# Heavy- and light-chain contacts on a dodecin domain-containing protein

The target is the dodecin domain-containing protein from Sphingomonas sp. BK235, shown here as a sequence that may be one domain of it.

Target sequence: MPRFAITYSGAGMANVSVERHDSRAEARRAAVSTATSMLLAEGDRFQQGAVDCEVRHEVTGRAERFRVTLSVQKVA

Starting antibody, heavy and light variable domains, each numbered sequentially along its own chain: VH: EVQLQQSGPELVKPGASVKMSCKASGYTFTDGYMHWVKQKPGQGLEWIGYIRPSNGETKYNEKFKGKATLTSDKSSSTAYMELSSLTSEDSAVYYCARNSPFDYWGQGTLVTVSA VL: DIVMTQSPATLSVTPGDRVSLSCRASQSISNFLHWYRQKSHESPRLLIKYADQLESGIPSRFSGSGSGSDFTLSINSVEPEDVGVYYCQNGFQLPWTFGSGTKLEIK

The structures are computed models, and whether a mutation helps, harms or leaves binding unchanged was likewise judged by computation, not measured.

## The tip of CDR-H3, the edge of CDR-L3 and the floor of CDR-H2

The first candidate carries one mutation in CDR-H3, heavy serine 100 to asparagine. The modelled interface deteriorates sharply, and the starting design remains the parent. In the parent, the backbone of heavy Ser100 hydrogen-bonds to the backbone of target Gly12. With asparagine there, the model no longer settles on a placement for the residue. Asparagine is bulkier than serine, so crowding beside the target is a possible cause, though the contacts alone do not prove it.

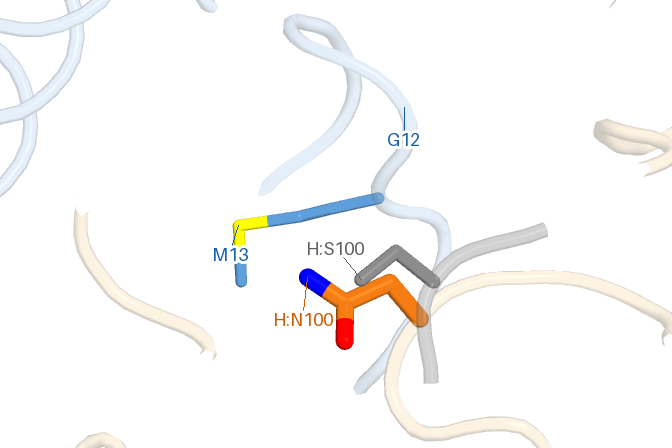
Heavy serine 100 to asparagine, with the old side chain in gray, the new one in orange and target Gly12 and Met13 in blue. Here and below, any dashes link polar atoms that lie close in one sampled model; a bond that most other predictions lack is treated as absent in the text.

The next candidate changes the edge of CDR-L3, light leucine 94 to asparagine. It is less likely to bind, by the model, and the parent stays. Light Leu94 only grazes target Ala11, Ala41 and Glu42, and the asparagine has no reliably modelled position. Exchanging a greasy side chain for a polar one may cost something beside two alanines, but contacts this slight do not fully explain the result.

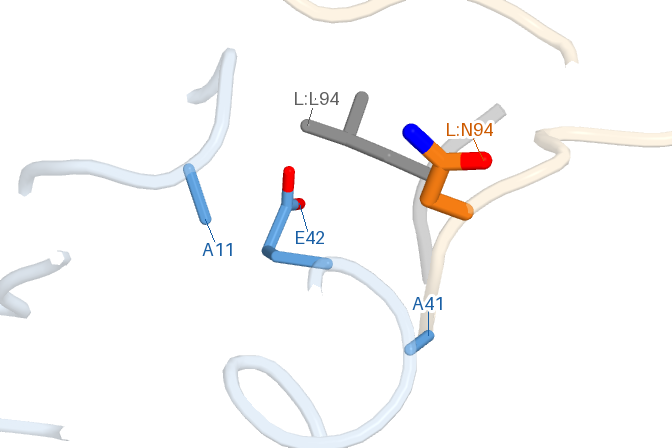
Light leucine 94 to asparagine, near target Ala11, Ala41 and Glu42.

In CDR-H2, another candidate takes heavy tyrosine 50 to leucine. This mutation is predicted to destabilize the complex strongly, so the parent is unchanged. Heavy Tyr50 lies against target Ala11 and Gly12, two residues with almost no side chain of their own. Leucine is also hydrophobic, yet its position cannot be modelled with confidence. The likely loss is the broad aromatic ring, which can cover a small, flat surface in a way that a branched aliphatic chain cannot.

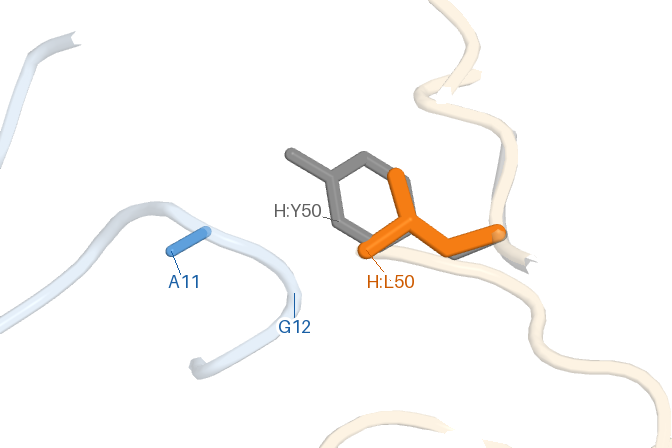
Heavy tyrosine 50 to leucine, laid onto the parent's pose beside target Ala11 and Gly12.

Back in CDR-H3, the mutation is heavy asparagine 99 to methionine. Here the modelled interface improves, and this candidate becomes the parent. Residue 99 touches target Ala14 both before and after. Around it, heavy Ser100 now contacts target Met13 and gains a second backbone-to-backbone hydrogen bond, to Ala14, while light Phe32 reaches Asn15. Heavy Tyr33 gives up its contact with Met13. A longer, greasier side chain plausibly suits an alanine neighbour.

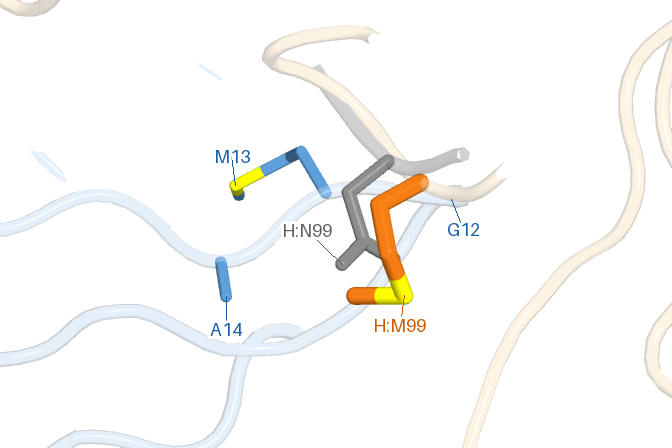
Heavy asparagine 99 to methionine, with target Gly12, Met13 and Ala14.

## Several loops changed together

Four mutations arrive at once in the following candidate: heavy tyrosine 50 to alanine, light asparagine 31 to serine, light tyrosine 50 to lysine and light phenylalanine 92 to aspartate. The result is far less likely to bind, by the model, and the methionine 99 design remains the parent. None of the four new residues has a dependable modelled position. In the parent, heavy Tyr50 covers target Ala11 and Gly12. Light Tyr50, in CDR-L2, touches Asn15 and Val16 and hydrogen-bonds through its side chain to the backbone of Ala14. Light Phe92, in CDR-L3, rests on Ser37 and Met38, whereas light Asn31 in CDR-L1 makes only faint contact with Val16 and Ser17. Three aromatic rings disappear together, which probably matters, but the harm cannot be divided among the mutations.

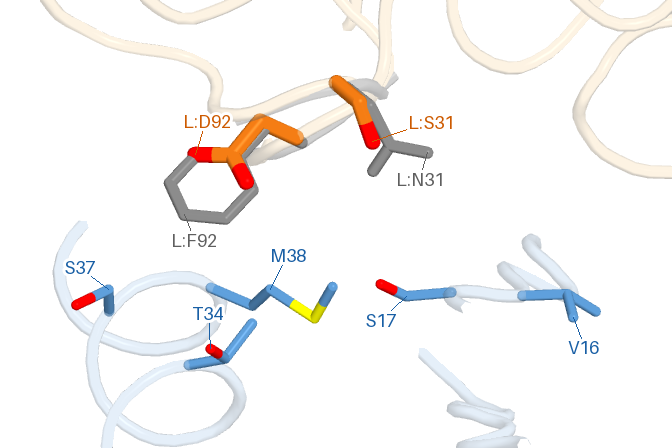
Light phenylalanine 92 to aspartate and light asparagine 31 to serine, laid onto the parent's pose near target Val16, Ser17, Thr34, Ser37 and Met38.

Heavy serine 100 to asparagine now returns, this time beside methionine 99. Again the mutation is predicted to weaken the complex severely, and the parent holds. In this parent, heavy Ser100 touches target Met13, and its backbone bonds to the backbones of both Gly12 and Ala14. The asparagine once more lacks a trustworthy position. As before, its extra size may be hard to fit when nothing around it changes.

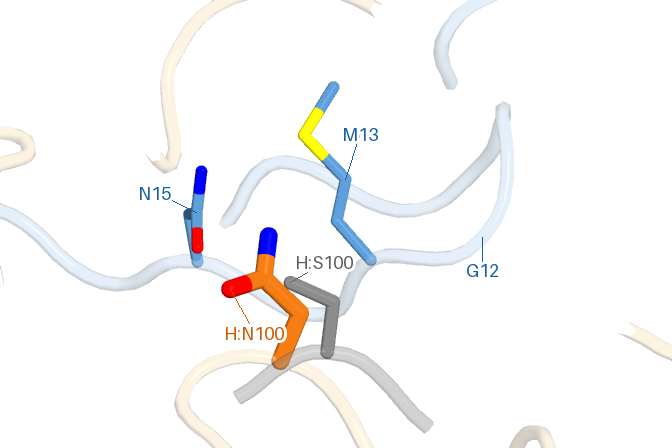
Heavy serine 100 to asparagine in the methionine 99 parent, with target Gly12, Met13 and Asn15.

Another candidate combines heavy methionine 99 to asparagine, heavy serine 100 to asparagine, light tyrosine 50 to valine and light leucine 94 to asparagine. Together these four are predicted to stabilize the complex, and the candidate becomes the parent. Heavy Asn99 still touches target Ala14. Heavy Asn100 now has a settled position: it contacts Met13 and keeps the backbone bond to Gly12, though not the one to Ala14. Light Val50 has only slight contact with Val16, Ser17 and Val18, having lost the tyrosine's hydrogen bond, and light Asn94 lightly meets Ala41 and Glu42. Elsewhere, heavy Tyr33 regains Met13, light Phe32 reaches Val16, and the side chain of light Gln53 hydrogen-bonds to the backbone of Ser17. In exchange, light Phe32 leaves Asn15 and Ser17, and the backbone of light Gly91 loses its hydrogen bond to Asn15. Asparagine at heavy 100 and at light 94 each did harm alone in earlier parents, so their effect seems to depend on their surroundings. Which mutation brings the gain remains unknown.

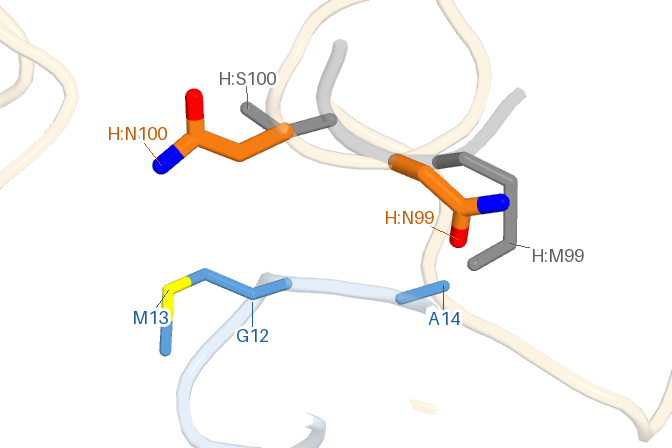
Heavy methionine 99 to asparagine and heavy serine 100 to asparagine, with target Gly12, Met13 and Ala14.

The next group is heavy tyrosine 33 to valine, heavy tyrosine 50 to lysine, heavy lysine 59 to arginine and light phenylalanine 32 to tryptophan. The modelled interface deteriorates badly, and the parent is kept. Heavy Tyr33, in CDR-H1, rests on target Gly10, Ala11, Gly12 and Met13, and its side chain hydrogen-bonds to the backbone of Ala11. Heavy Tyr50 covers Ala11 and Gly12, heavy Lys59 only skims Glu42, and light Phe32 sits among Tyr8, Val16, Val18, Thr34 and Met38. All four replacements lack confident positions. Removing two tyrosines from the glycine- and alanine-rich loop is a plausible source of harm, but no single mutation can be blamed.

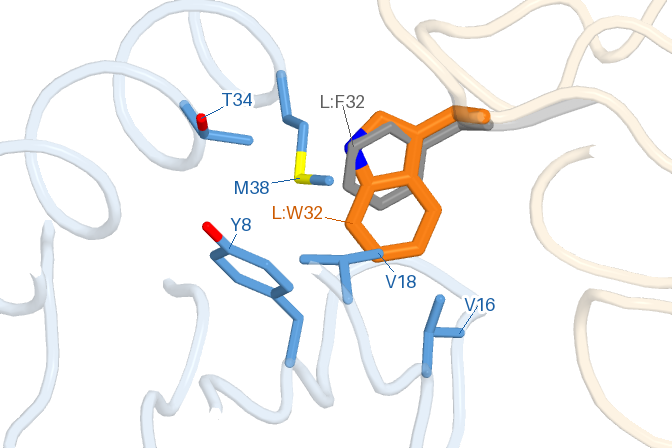
Light phenylalanine 32 to tryptophan, laid onto the parent's pose among target Tyr8, Val16, Val18, Thr34 and Met38.

## The light-chain face

In CDR-L1, a candidate tests light phenylalanine 32 to valine by itself. It is less likely to bind, by the model, so the parent remains. The phenylalanine's firm contacts with target Tyr8, Val16, Val18, Thr34 and Met38 shrink to weak ones with Val16, Val18 and Met38. Heavy Asn100 gains a backbone-to-backbone hydrogen bond to Ala14, which evidently does not compensate. Valine is hydrophobic too, so the shortfall is probably one of size: it is too small to fill the space the ring occupied.

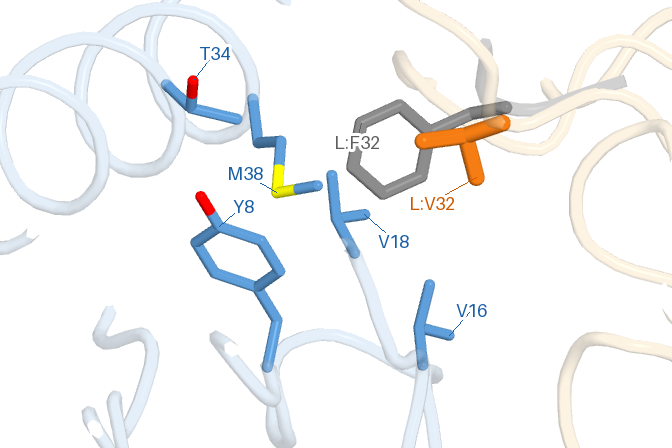
Light phenylalanine 32 to valine, with target Tyr8, Val16, Val18, Thr34 and Met38.

Light glutamate 55 to alanine probes CDR-L2. Predicted binding is essentially unchanged, and the parent is retained. Neither side chain makes a lasting contact with the target, so losing the negative charge here costs nothing visible.

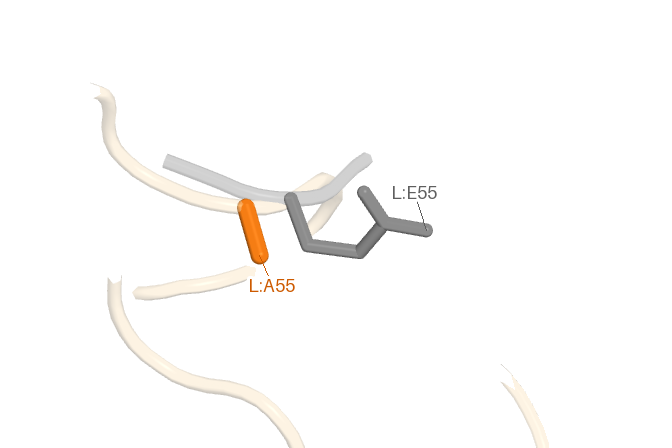
Light glutamate 55 to alanine, with no target residue close enough to be drawn.

At the base of CDR-L3, the mutation is light tryptophan 96 to phenylalanine. The candidate is predicted to stabilize the complex and becomes the parent. Both rings make only marginal contact with target Ala11, and heavy Lys65 even loses a salt bridge with Asp44. The listed contacts therefore do not explain the gain; a smaller ring may simply fit better.

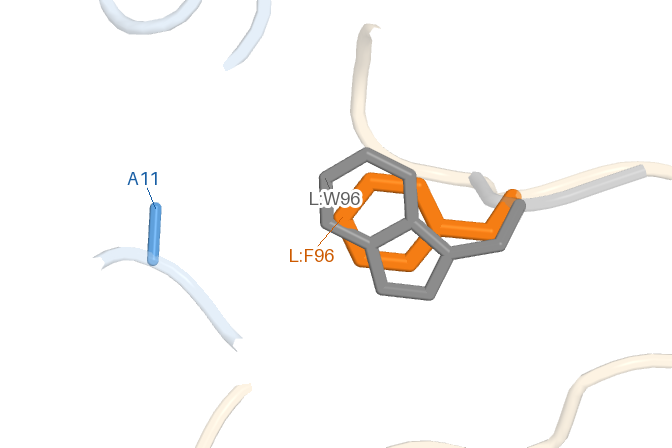
Light tryptophan 96 to phenylalanine, near target Ala11.

## CDR-H2 and the light-chain rim

Heavy tyrosine 50 to arginine is tried next. The modelled interface deteriorates, and the phenylalanine 96 design stays the parent. Arginine forms a salt bridge with target Glu42 but abandons Ala11 and Gly12. Other changes look favourable: heavy Lys65 pairs with Asp44 and is no longer close to the like-charged Arg45, light Asn31 touches Val18, and light Phe32 reaches Met13. That the prediction still falls suggests that a new charge pair does not replace the aromatic cover.

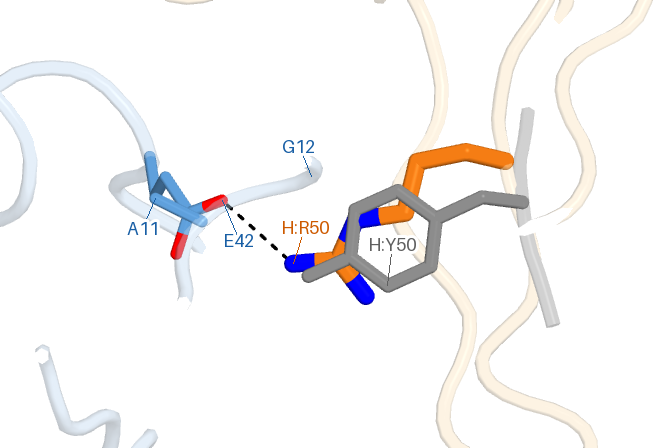
Heavy tyrosine 50 to arginine, with target Ala11, Gly12 and Glu42.

Light asparagine 31 to aspartate leaves the target side of CDR-L1 nearly the same shape. By the model, the complex is neither helped nor harmed, and the parent stands. Both residues just brush target Val18, so the added negative charge appears to have little to act on.

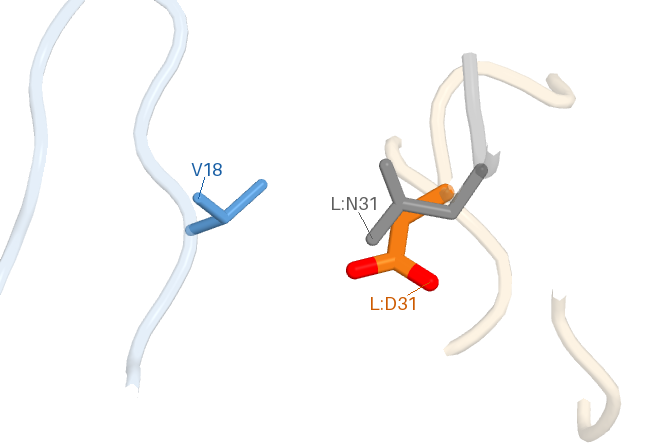
Light asparagine 31 to aspartate, beside target Val18.

A further candidate takes heavy tyrosine 50 to threonine. It is predicted to destabilize the complex greatly, and the parent is not replaced. Threonine makes no stable contact with the target, leaving Ala11 and Gly12 uncovered. The backbone bond between heavy Asn100 and Gly12 also disappears. Heavy Lys59 gains a salt bridge with Glu42, and heavy Lys65 moves away from Arg45, but neither change offsets the loss. Threonine is probably too small to do the ring's work.

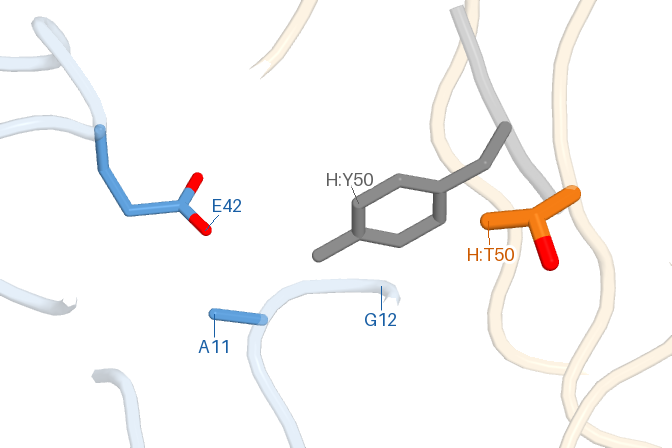
Heavy tyrosine 50 to threonine, with target Ala11, Gly12 and Glu42.

At the edge of CDR-L3, light asparagine 94 to glutamine lengthens the side chain while keeping its amide. The predicted binding holds level, and the parent is kept. Asparagine lightly meets target Ala41 and Glu42; glutamine adds an equally light touch on Ala11. The chemistry is nearly the same, and so is the outcome.

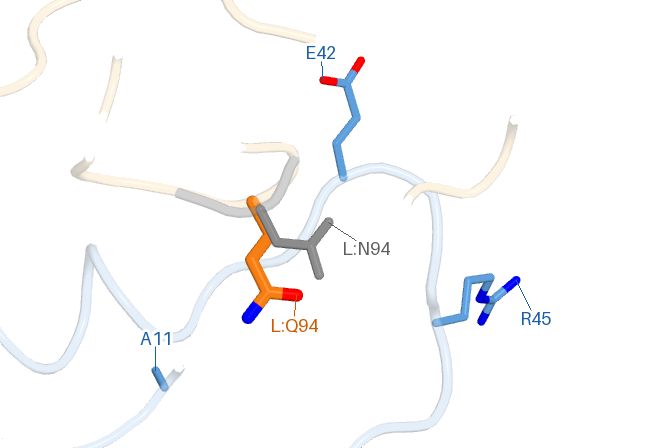
Light asparagine 94 to glutamine, with target Ala11, Glu42 and Arg45.

## The assembled interface

The best design is the parent established by light phenylalanine 96. Compared with the start, it has heavy asparagine 100 and light valine 50, asparagine 94 and phenylalanine 96, and it is far more likely to bind, by the model.

Best design, heavy and light variable domains: VH: EVQLQQSGPELVKPGASVKMSCKASGYTFTDGYMHWVKQKPGQGLEWIGYIRPSNGETKYNEKFKGKATLTSDKSSSTAYMELSSLTSEDSAVYYCARNNPFDYWGQGTLVTVSA VL: DIVMTQSPATLSVTPGDRVSLSCRASQSISNFLHWYRQKSHESPRLLIKVADQLESGIPSRFSGSGSGSDFTLSINSVEPEDVGVYYCQNGFQNPFTFGSGTKLEIK

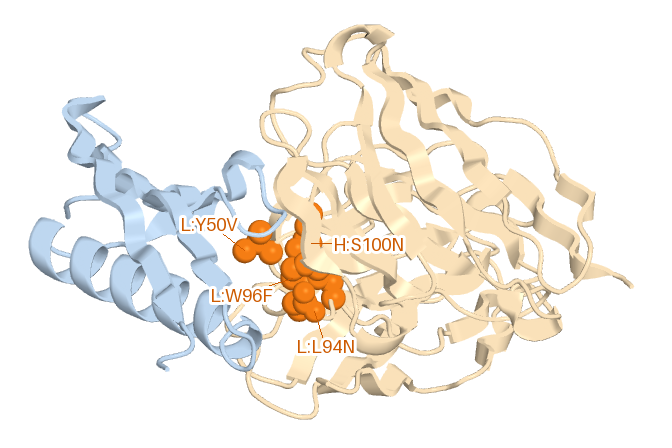
The whole complex, with the target in pale blue, the antibody in pale orange and the side chains at heavy 100 and light 50, 94 and 96 as orange spheres.

## What this target wants from a binder

The predictions favor an aromatic side chain over the target's small loop residues, Gly10 to Met13. Heavy Tyr50 is the clearest case: leucine, arginine and threonine each do worse alone, and alanine and lysine appear only in groups that fail. Neither a smaller side chain nor a positive charge substitutes for it. Heavy Tyr33 covers the same loop and is worth keeping, although it was changed only within a group.

On the light chain, position 32 calls for a ring that fills the space between Tyr8, Val16, Thr34 and Met38. Valine is too small; tryptophan remains unresolved, since it was tried only alongside other mutations. Light Phe92 rests on Ser37 and Met38, and light Gln93 adds a side-chain hydrogen bond to the backbone of Ser37. Both are sensible to preserve, but neither was tested alone.

CDR-H3 needs its backbone bond to Gly12, and its side chains should be judged in context. Asparagine at heavy 100 fails twice alone and succeeds within a group, while heavy 99 accepts either asparagine or methionine in improving designs. At light 96, phenylalanine is favored over tryptophan.

The rim is more forgiving. Light 55 tolerates alanine, light 31 tolerates aspartate, and light 94 accepts asparagine or glutamine in the later design. Salt bridges to Glu42 are best treated as additions, not as reasons to give up aromatic cover. Heavy Lys65 sits near the like-charged Arg45, so adding more positive charge there would be a doubtful choice.